Our target was a PepSY domain-containing protein from Paracoccaceae.

Target sequence: MTRLLTSLTTFLTIITASAVHAEPNCGPRAAVIAHLADNFGESRQSIGMGQEGRVVEVFASPETGTWTITVTLPNGTTCLVAAGSAFELLAEAPTPGGTES

Starting nanobody: EVQLQESGGGLVQAGGSLRLSCAASGSTNSINKMGWYRQAPGKQREVVAVINVWGNAYYVDSVKGRFTISRDNAKNTVYLQMNSLKPEDTAVYYCNVRFFLPDEPDEWGKGTLVTVSS

Here is the predicted structure of the unmutated complex.
Amino acid sequence: MTRLLTSLTTFLTIITASAVHAEPNCGPRAAVIAHLADNFGESRQSIGMGQEGRVVEVFASPETGTWTITVTLPNGTTCLVAAGSAFELLAEAPTPGGTES
Amino acid sequence: EVQLQESGGGLVQAGGSLRLSCAASGSTNSINKMGWYRQAPGKQREVVAVINVWGNAYYVDSVKGRFTISRDNAKNTVYLQMNSLKPEDTAVYYCNVRFFLPDEPDEWGKGTLVTVSS
Repeated sequence: MTRLLTSLTTFLTIITASAVHAEPNCGPRAAVIAHLADNFGESRQSIGMGQEGRVVEVFASPETGTWTITVTLPNGTTCLVAAGSAFELLAEAPTPGGTES
Repeated sequence: EVQLQESGGGLVQAGGSLRLSCAASGSTNSINKMGWYRQAPGKQREVVAVINVWGNAYYVDSVKGRFTISRDNAKNTVYLQMNSLKPEDTAVYYCNVRFFLPDEPDEWGKGTLVTVSS
């Protein structure tokens, strides 16, 4: 019993310390957007307001299928959160929340 | 298909300075981050400094205030100005390039030896 609790605590501490060293990938919003357009042909596909005034945007290229998700902070700094390939824009209707008769 | 050419290593006394350079050539348009890692004998390779295409830089705590990373995007070249060198900075320094797309593997230089004598 006591050994298991001690091991869990040590493990959690190690994980927390490792997360402190993550490298940001950020730049001024205009420069980030220009870079995505010029080098990857990516244009904005969607936009949403996140926590604490952050703006979340999805950029993609229909020609290459590449995509990038960005978060823009209130000060105008834009950070790349994720990127990948095989982008697909969907137009799914929400599931109805009631009786349909 | 990026090739990296490092220069600027050598022997220096403690308190001295060196400037490392690394030029990238080939298919350089998808390069995002350039930087320097180091490996001392018997230790794991560790990050020293990294700079992205927009000039945002990261430094390991042990070199903050002493080392400065900079980048010339027109030349695809990254520089590391190393001031106030300590014997603990002795290592092989490797240039590293990271691309925008996550499935492209990093490119690494051959390394340049920096020796800081007491």

Every structure and binding effect here came from computation, and none was measured.

The first mutant was Y58R, in the binder's CDR2, numbering straight along each chain. Tyr58 had rested against Glu23, in a loop of the target. Of the two, the parent and the mutant, neither was predicted to be the better binder, so the parent stayed. Arginine kept the contact and added a salt bridge to Glu23. Why didn't that help? Perhaps because an exposed charge pair gains little over what water already offers each partner.

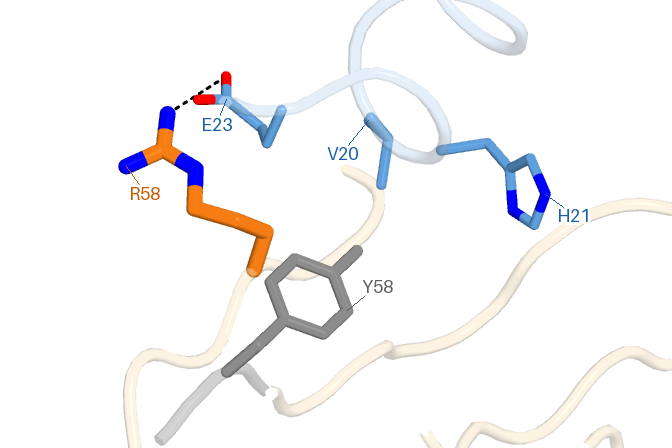
Y58R beside target Val20, His21 and Glu23, with the old side chain in gray, the new one in orange and the target's residues in blue. Throughout, dashed lines are the polar contacts of just the one model drawn; some don't hold up in repeat predictions, and the text doesn't count them.

Next came N52Y, also in CDR2. Asn52 had made hydrogen bonds to the target's Asn25 and to the backbone of Cys26. Predicted binding after N52Y was sharply reduced, and the mutation was dropped. The mutant could not be placed on the target with any certainty. Asparagine's compact amide can both donate and accept hydrogen bonds, and a long aromatic side chain probably could not reproduce that geometry.

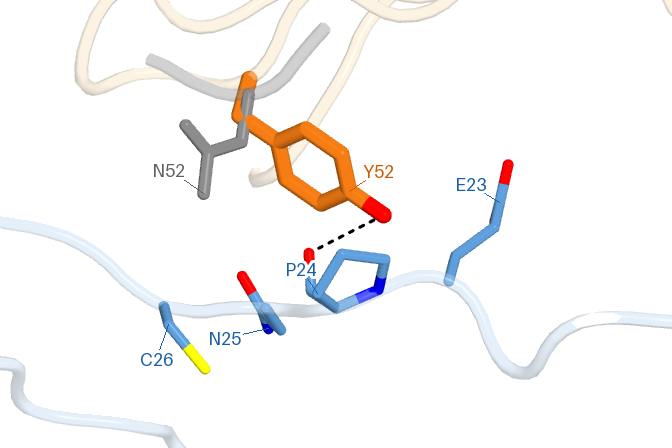
N52Y with target Glu23, Pro24, Asn25 and Cys26.

Y58W returned to the tyrosine lying against the target's Glu23. With this mutation, the modelled complex seemed just as tightly bound, and the parent was retained. Tryptophan found no lasting contact with the target, while over in CDR3 the binder's Leu101 picked up target Thr66. Position 58 could apparently let go of Glu23 at little cost.

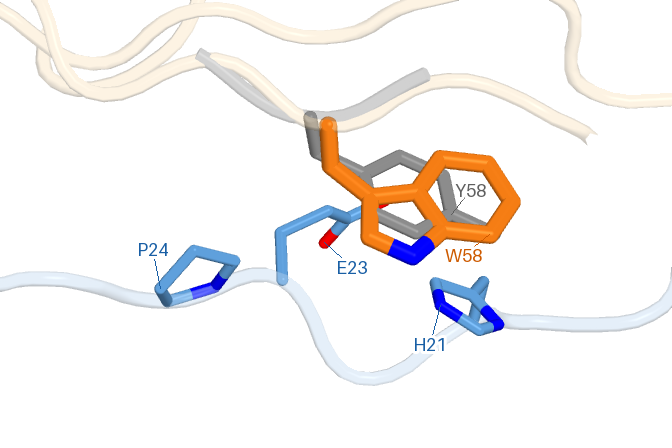
Y58W near target His21, Glu23 and Pro24.

W54T put a threonine in place of CDR2's Trp54, which had lain across the target's Asn25, Cys26 and Gly27, the helix residues Ala31, Val32 and His35, and the strand residue Leu80. Given W54T, the model expected greatly diminished binding, so tryptophan stayed. No trustworthy arrangement of the complex emerged. Threonine is far too small to cover that largely nonpolar patch, and the binder had probably lost an anchor.

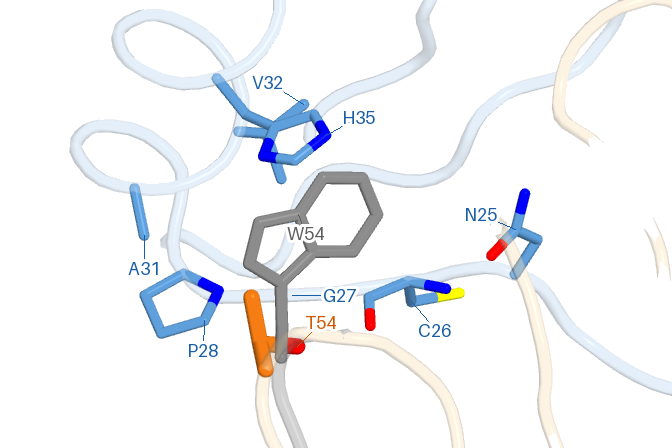
W54T laid onto the parent's pose, with target Asn25 through Pro28, Ala31, Val32 and His35.

With K33R we moved to CDR1, where Lys33 had formed a salt bridge with the target's Glu23 and leaned on Asn25. In predicted binding, the advantage went plainly to the parent, which was kept. The mutant's position on the target was uncertain, so we had no contacts to read. Since both residues are positive, the trouble may have been shape, with arginine's broad guanidinium group fitting less well than lysine's slender chain.

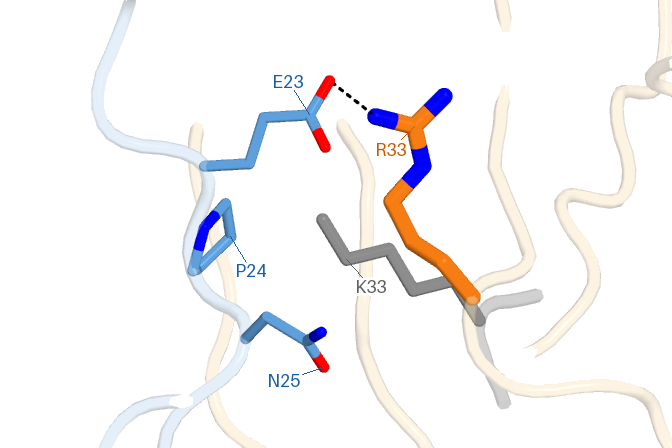
K33R with target Glu23, Pro24 and Asn25.

N52S tried a smaller polar residue in place of the asparagine bonded to target Asn25 and the Cys26 backbone. The prediction put this mutant far behind the parent, and it was set aside. Again there was no dependable model of the complex. With both a larger and a smaller replacement faring badly, the position seemed to need the reach and bonding pattern of the amide itself.

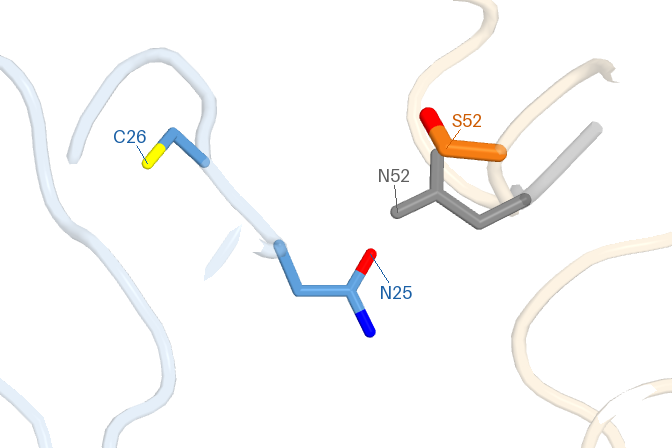
N52S with target Asn25 and Cys26.

F100H took us into CDR3. Phe100 had sat against the target's His35 and Phe40, both helical, and against Leu80. Of the two designs, the better predicted binder was the mutant, by a wide margin, and it became the parent. Histidine kept Phe40 but traded His35 and Leu80 for the strand residues Thr68 and Ala83, forming a hydrogen bond to Thr68. That was probably the attraction: an imidazole can lie against an aromatic neighbor while also satisfying a polar one.

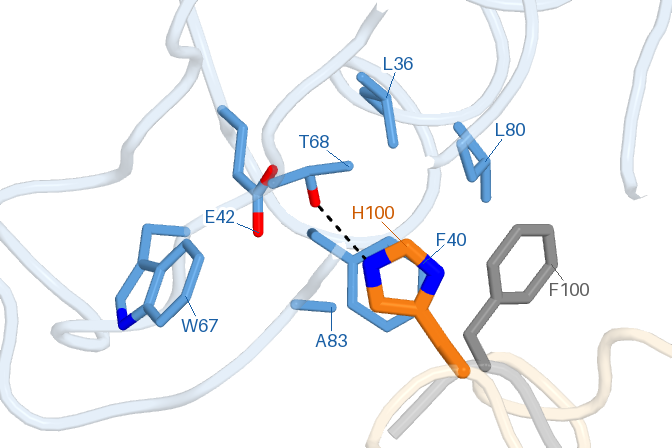
F100H among target Leu36, Phe40, Glu42, Trp67, Thr68, Leu80 and Ala83.

On that background came N32D, in CDR1, where Asn32 had been hydrogen-bonded to the target's Asn25. Predicted binding after N32D was clearly improved, and the mutation joined F100H in the parent. Aspartate kept the same bond, while a contact between binder Arg98 and target His21 disappeared. The contacts alone did not explain the gain, although a charged carboxylate may accept a hydrogen bond more strongly than a neutral amide does.

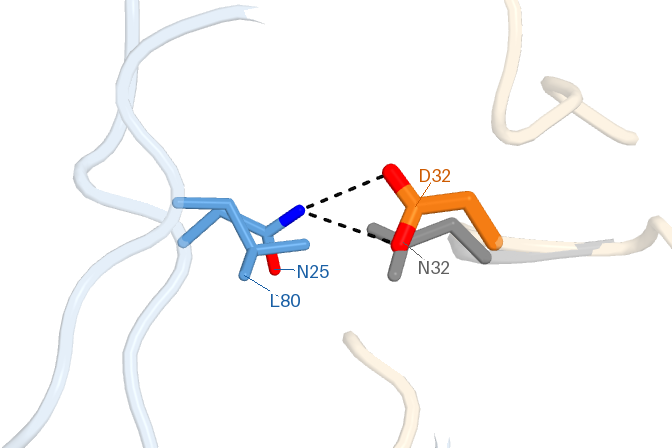
N32D with target Asn25 and Leu80.

N29R changed another CDR1 residue. Asn29 had touched the target's helical Asn39 and made a hydrogen bond to its backbone. With N29R, the complex seemed just as tightly bound in the prediction, and the parent stood. Arginine bonded to the backbone of neighboring Asp38 instead, apparently swapping one surface interaction for another of similar worth.

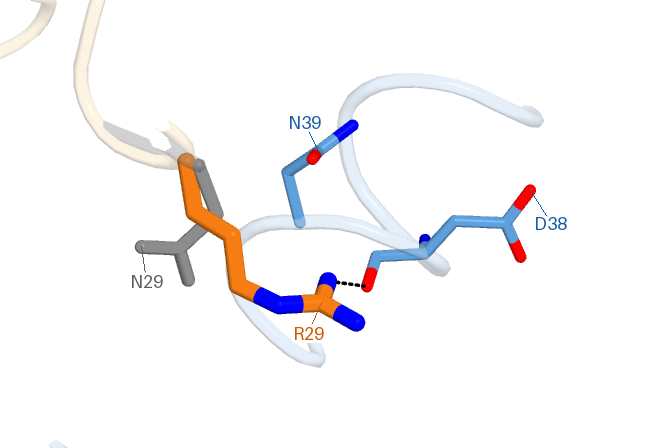
N29R beside target Asp38 and Asn39.

N29Q lengthened that same side chain, the one bonded to target Asn39, by a single carbon. Given N29Q, the model expected essentially unaltered binding, so Asn29 remained. Glutamine still touched Asn39 but made no hydrogen bond, which suggested that the original bond had contributed little.

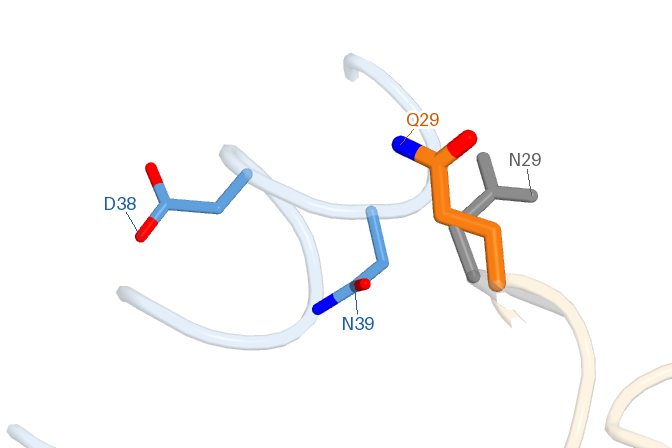
N29Q beside target Asp38 and Asn39.

H100F restored the starting residue in CDR3, now with Asp32 present. His100 had contacted the target's Phe40, Thr68 and Ala83, with its hydrogen bond going to Thr68. In predicted binding, the parent had a large advantage, and histidine stayed. Phenylalanine settled against target His35, Leu36, Phe40 and Leu80, without the bond. Elsewhere, binder Asn29 lost its packing against Asn39, and Trp54 lost target Pro28. So the preference for histidine held in both backgrounds, supporting the idea that a polar link to Thr68 was worth more than extra hydrophobic contact.

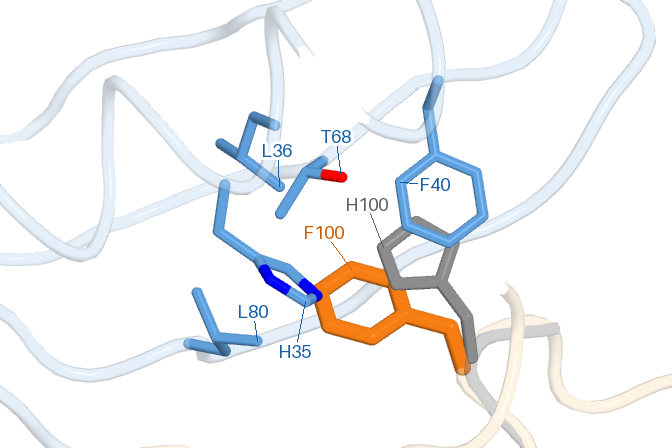
H100F, with the parent laid onto the mutant's pose, among target His35, Leu36, Phe40, Thr68 and Leu80.

Y58N removed the aromatic ring that lay against the target's Glu23. This mutant was predicted to come out level with the parent, and it was not adopted. Asparagine still reached Glu23. Charged, bulky and small polar replacements had now all tied with tyrosine, so the position looked peripheral.

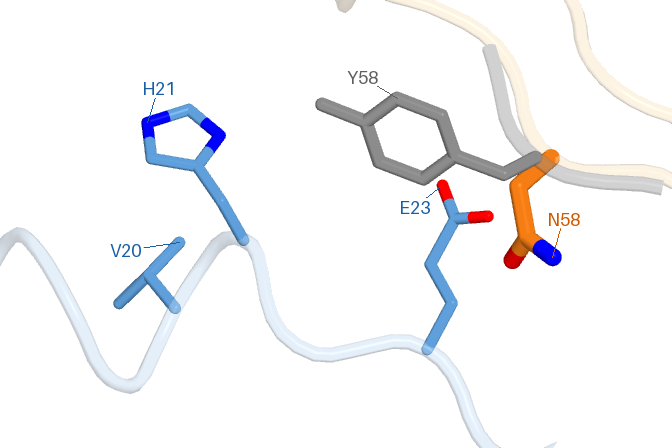
Y58N near target Val20, His21 and Glu23.

N52S then came up again, this time alongside Asp32 and His100. Asn52 had still been bonded to the target's Asn25 and Cys26 backbone. Of the two, the parent was by far the better predicted binder, and it was kept. Now we could see the contacts: serine only grazed target Pro24 and Asn25, and both hydrogen bonds were gone. The binder's Asn56 gained Pro24, but Asn29 lost its packing against Asn39 and Trp54 lost Pro28. Serine was probably too short, and the gains made elsewhere did not cover for it.

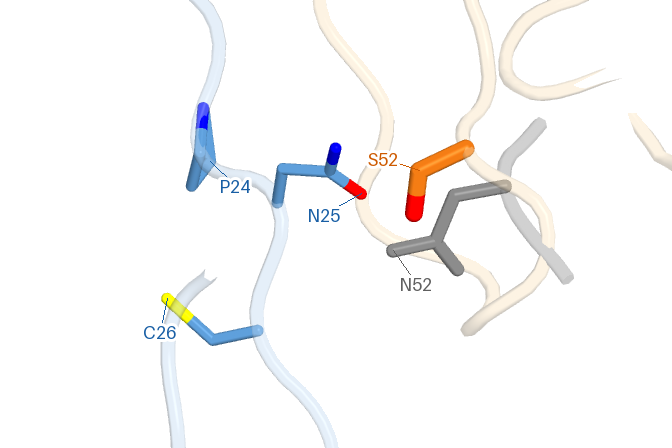
N52S with target Pro24, Asn25 and Cys26.

W54H offered a smaller ring in place of the tryptophan, which in this parent spanned target Asn25 through Pro28, along with Ala31, Val32, His35 and Leu80. Computed binding after W54H was greatly reduced, and the parent carried on. As with threonine, no reliable placement was found. An aromatic ring alone was evidently not enough, and the patch seemed to call for the broad, hydrophobic face of an indole.

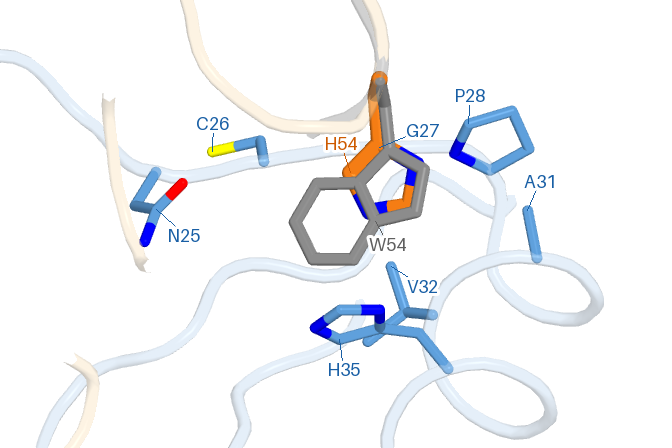
W54H laid onto the parent's pose, with target Asn25 through Pro28, Ala31, Val32 and His35.

L101P altered CDR3, where Leu101 had rested on the target's strand residues Thr66 and Gly84. With L101P, the modelled complex seemed about as tightly bound as before, so leucine remained. Proline kept those contacts and added Ala83, which the binder's His100 gave up. Binder Ser30 also met target Phe40, Asp103 bonded to Ser85, and Asn29 made a backbone hydrogen bond to Asn39. A longer list of contacts, then, did not guarantee a better prediction.

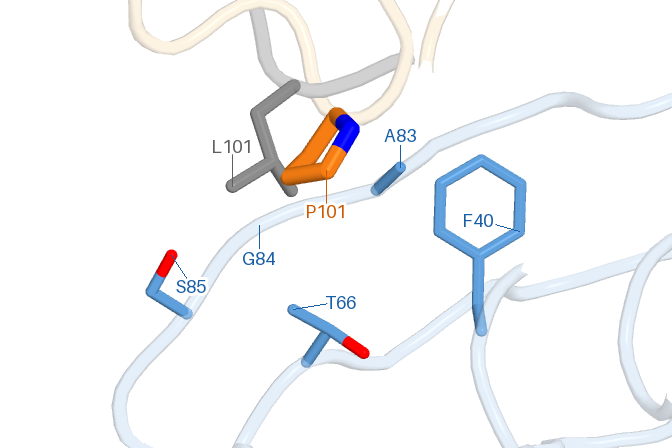
L101P with target Phe40, Thr66, Ala83, Gly84 and Ser85.

D32M put a nonpolar side chain where Asp32 had been hydrogen-bonded to the target's Asn25. Given D32M, the model expected plainly diminished binding, and aspartate was retained. Methionine lost the bond and lay against target His35 instead. The binder's Ser30 gained Phe40 and His100 gained a bond to Glu42, while Trp54 lost Pro28 and His100 lost Ala83. The ordering here, aspartate above both asparagine and methionine, fitted a need for a good hydrogen-bond acceptor facing Asn25.

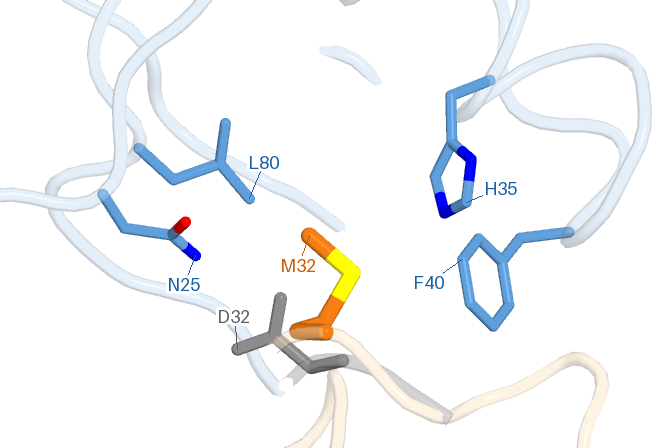
D32M with target Asn25, His35, Phe40 and Leu80.

S30H enlarged a CDR1 serine that had only brushed the target's Phe40. In predicted binding, the contest with the parent was a tie, and serine stayed. Histidine did make fuller contact with Phe40, but perhaps it buried too little surface to matter.

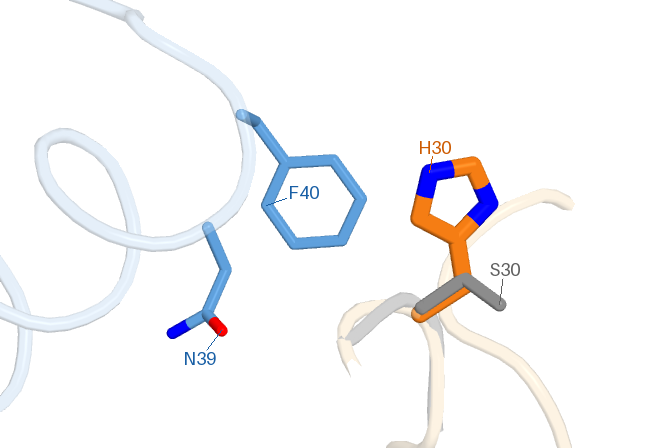
S30H beside target Asn39 and Phe40.

N29M tried a hydrophobic residue in place of the asparagine that touched target Asn39 and bonded to its backbone. The mutant was predicted to come out level with the parent, which was again kept. Methionine lay against Asn39, with a backbone hydrogen bond to it. After arginine, glutamine and methionine, this position seemed largely indifferent to its side chain.

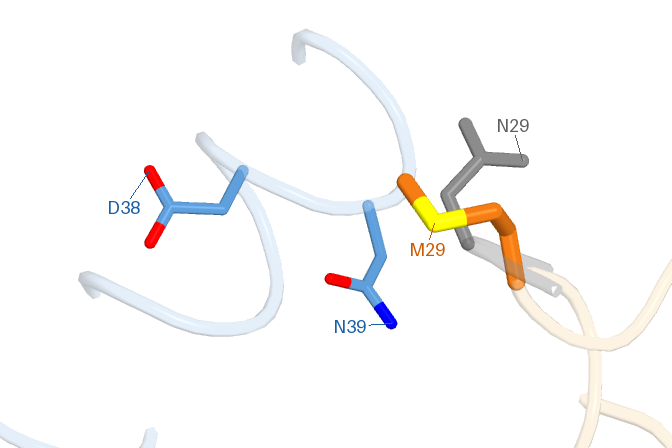
N29M beside target Asp38 and Asn39.

L101F placed an aromatic ring where Leu101 had met the target's Thr66 and Gly84. Of the two, the mutant was clearly the better predicted binder, and it became the parent. Phenylalanine kept both contacts and extended to target Ala83 and Phe40. The binder's Ser30 gained Phe40 too, while packing was lost between Asn29 and Asn39, Trp54 and Asn25, and His100 and Ala83. Proline had also reached Ala83 without benefit, so the likelier explanation was the larger ring bridging from the strands to the helix at Phe40.

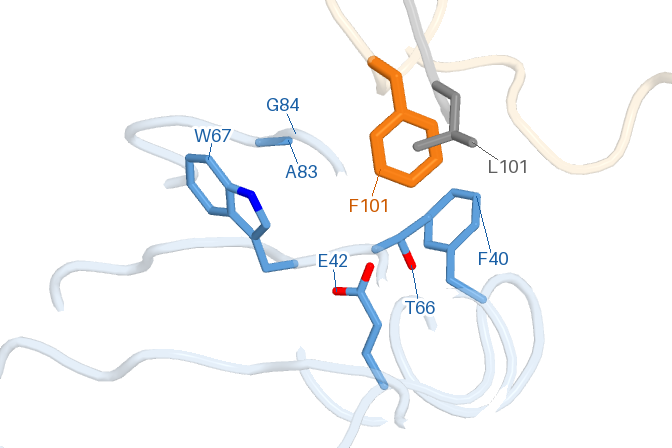
L101F among target Phe40, Glu42, Thr66, Trp67, Ala83 and Gly84.

That left the best design overall, carrying N32D, F100H and L101F. It was predicted to bind far better than the starting nanobody, and its interface was modelled with confidence.

Final nanobody: EVQLQESGGGLVQAGGSLRLSCAASGSTNSIDKMGWYRQAPGKQREVVAVINVWGNAYYVDSVKGRFTISRDNAKNTVYLQMNSLKPEDTAVYYCNVRFHFPDEPDEWGKGTLVTVSS

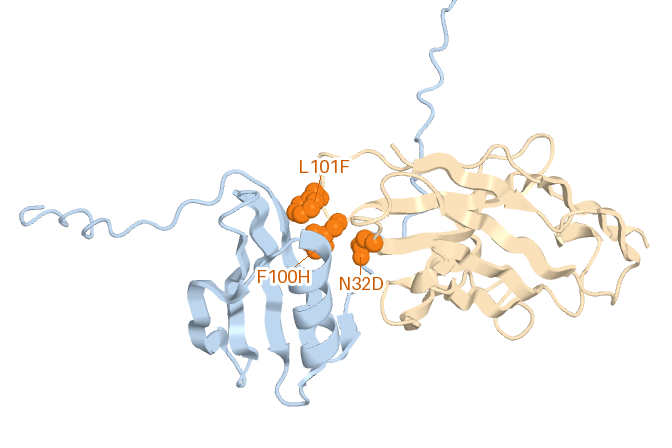
The final complex, with the target in pale blue, the binder in pale orange and the side chains that differ from the start as orange spheres.

So what did this target want from a binder? The predictions favored a large hydrophobic aromatic, Trp54, across the target's patch from Cys26 to His35 and Leu80. Beside it they favored closely fitted polar groups around the target's Asn25: Asn52, which also bonded to the Cys26 backbone, the acceptor Asp32, and Lys33, which in the final model touched Asn25 and bonded to the backbone of Glu23. In CDR3 they favored a ring able to hydrogen-bond, His100, between target Phe40 and Thr68, followed by a nonpolar ring, Phe101, spanning Phe40, Thr66, Ala83 and Gly84.

The changes to avoid, by these predictions, were shrinking the binder's Trp54, making Asn52 either bulkier or shorter, exchanging Lys33 for arginine, and putting nonpolar residues at 32 or 100. Binder positions 29, 30 and 58 accepted everything tried and rewarded none of it, even a new salt bridge. The predicted gains came from matching the side chain to its neighbors around the target's Asn25, Thr68 and Phe40.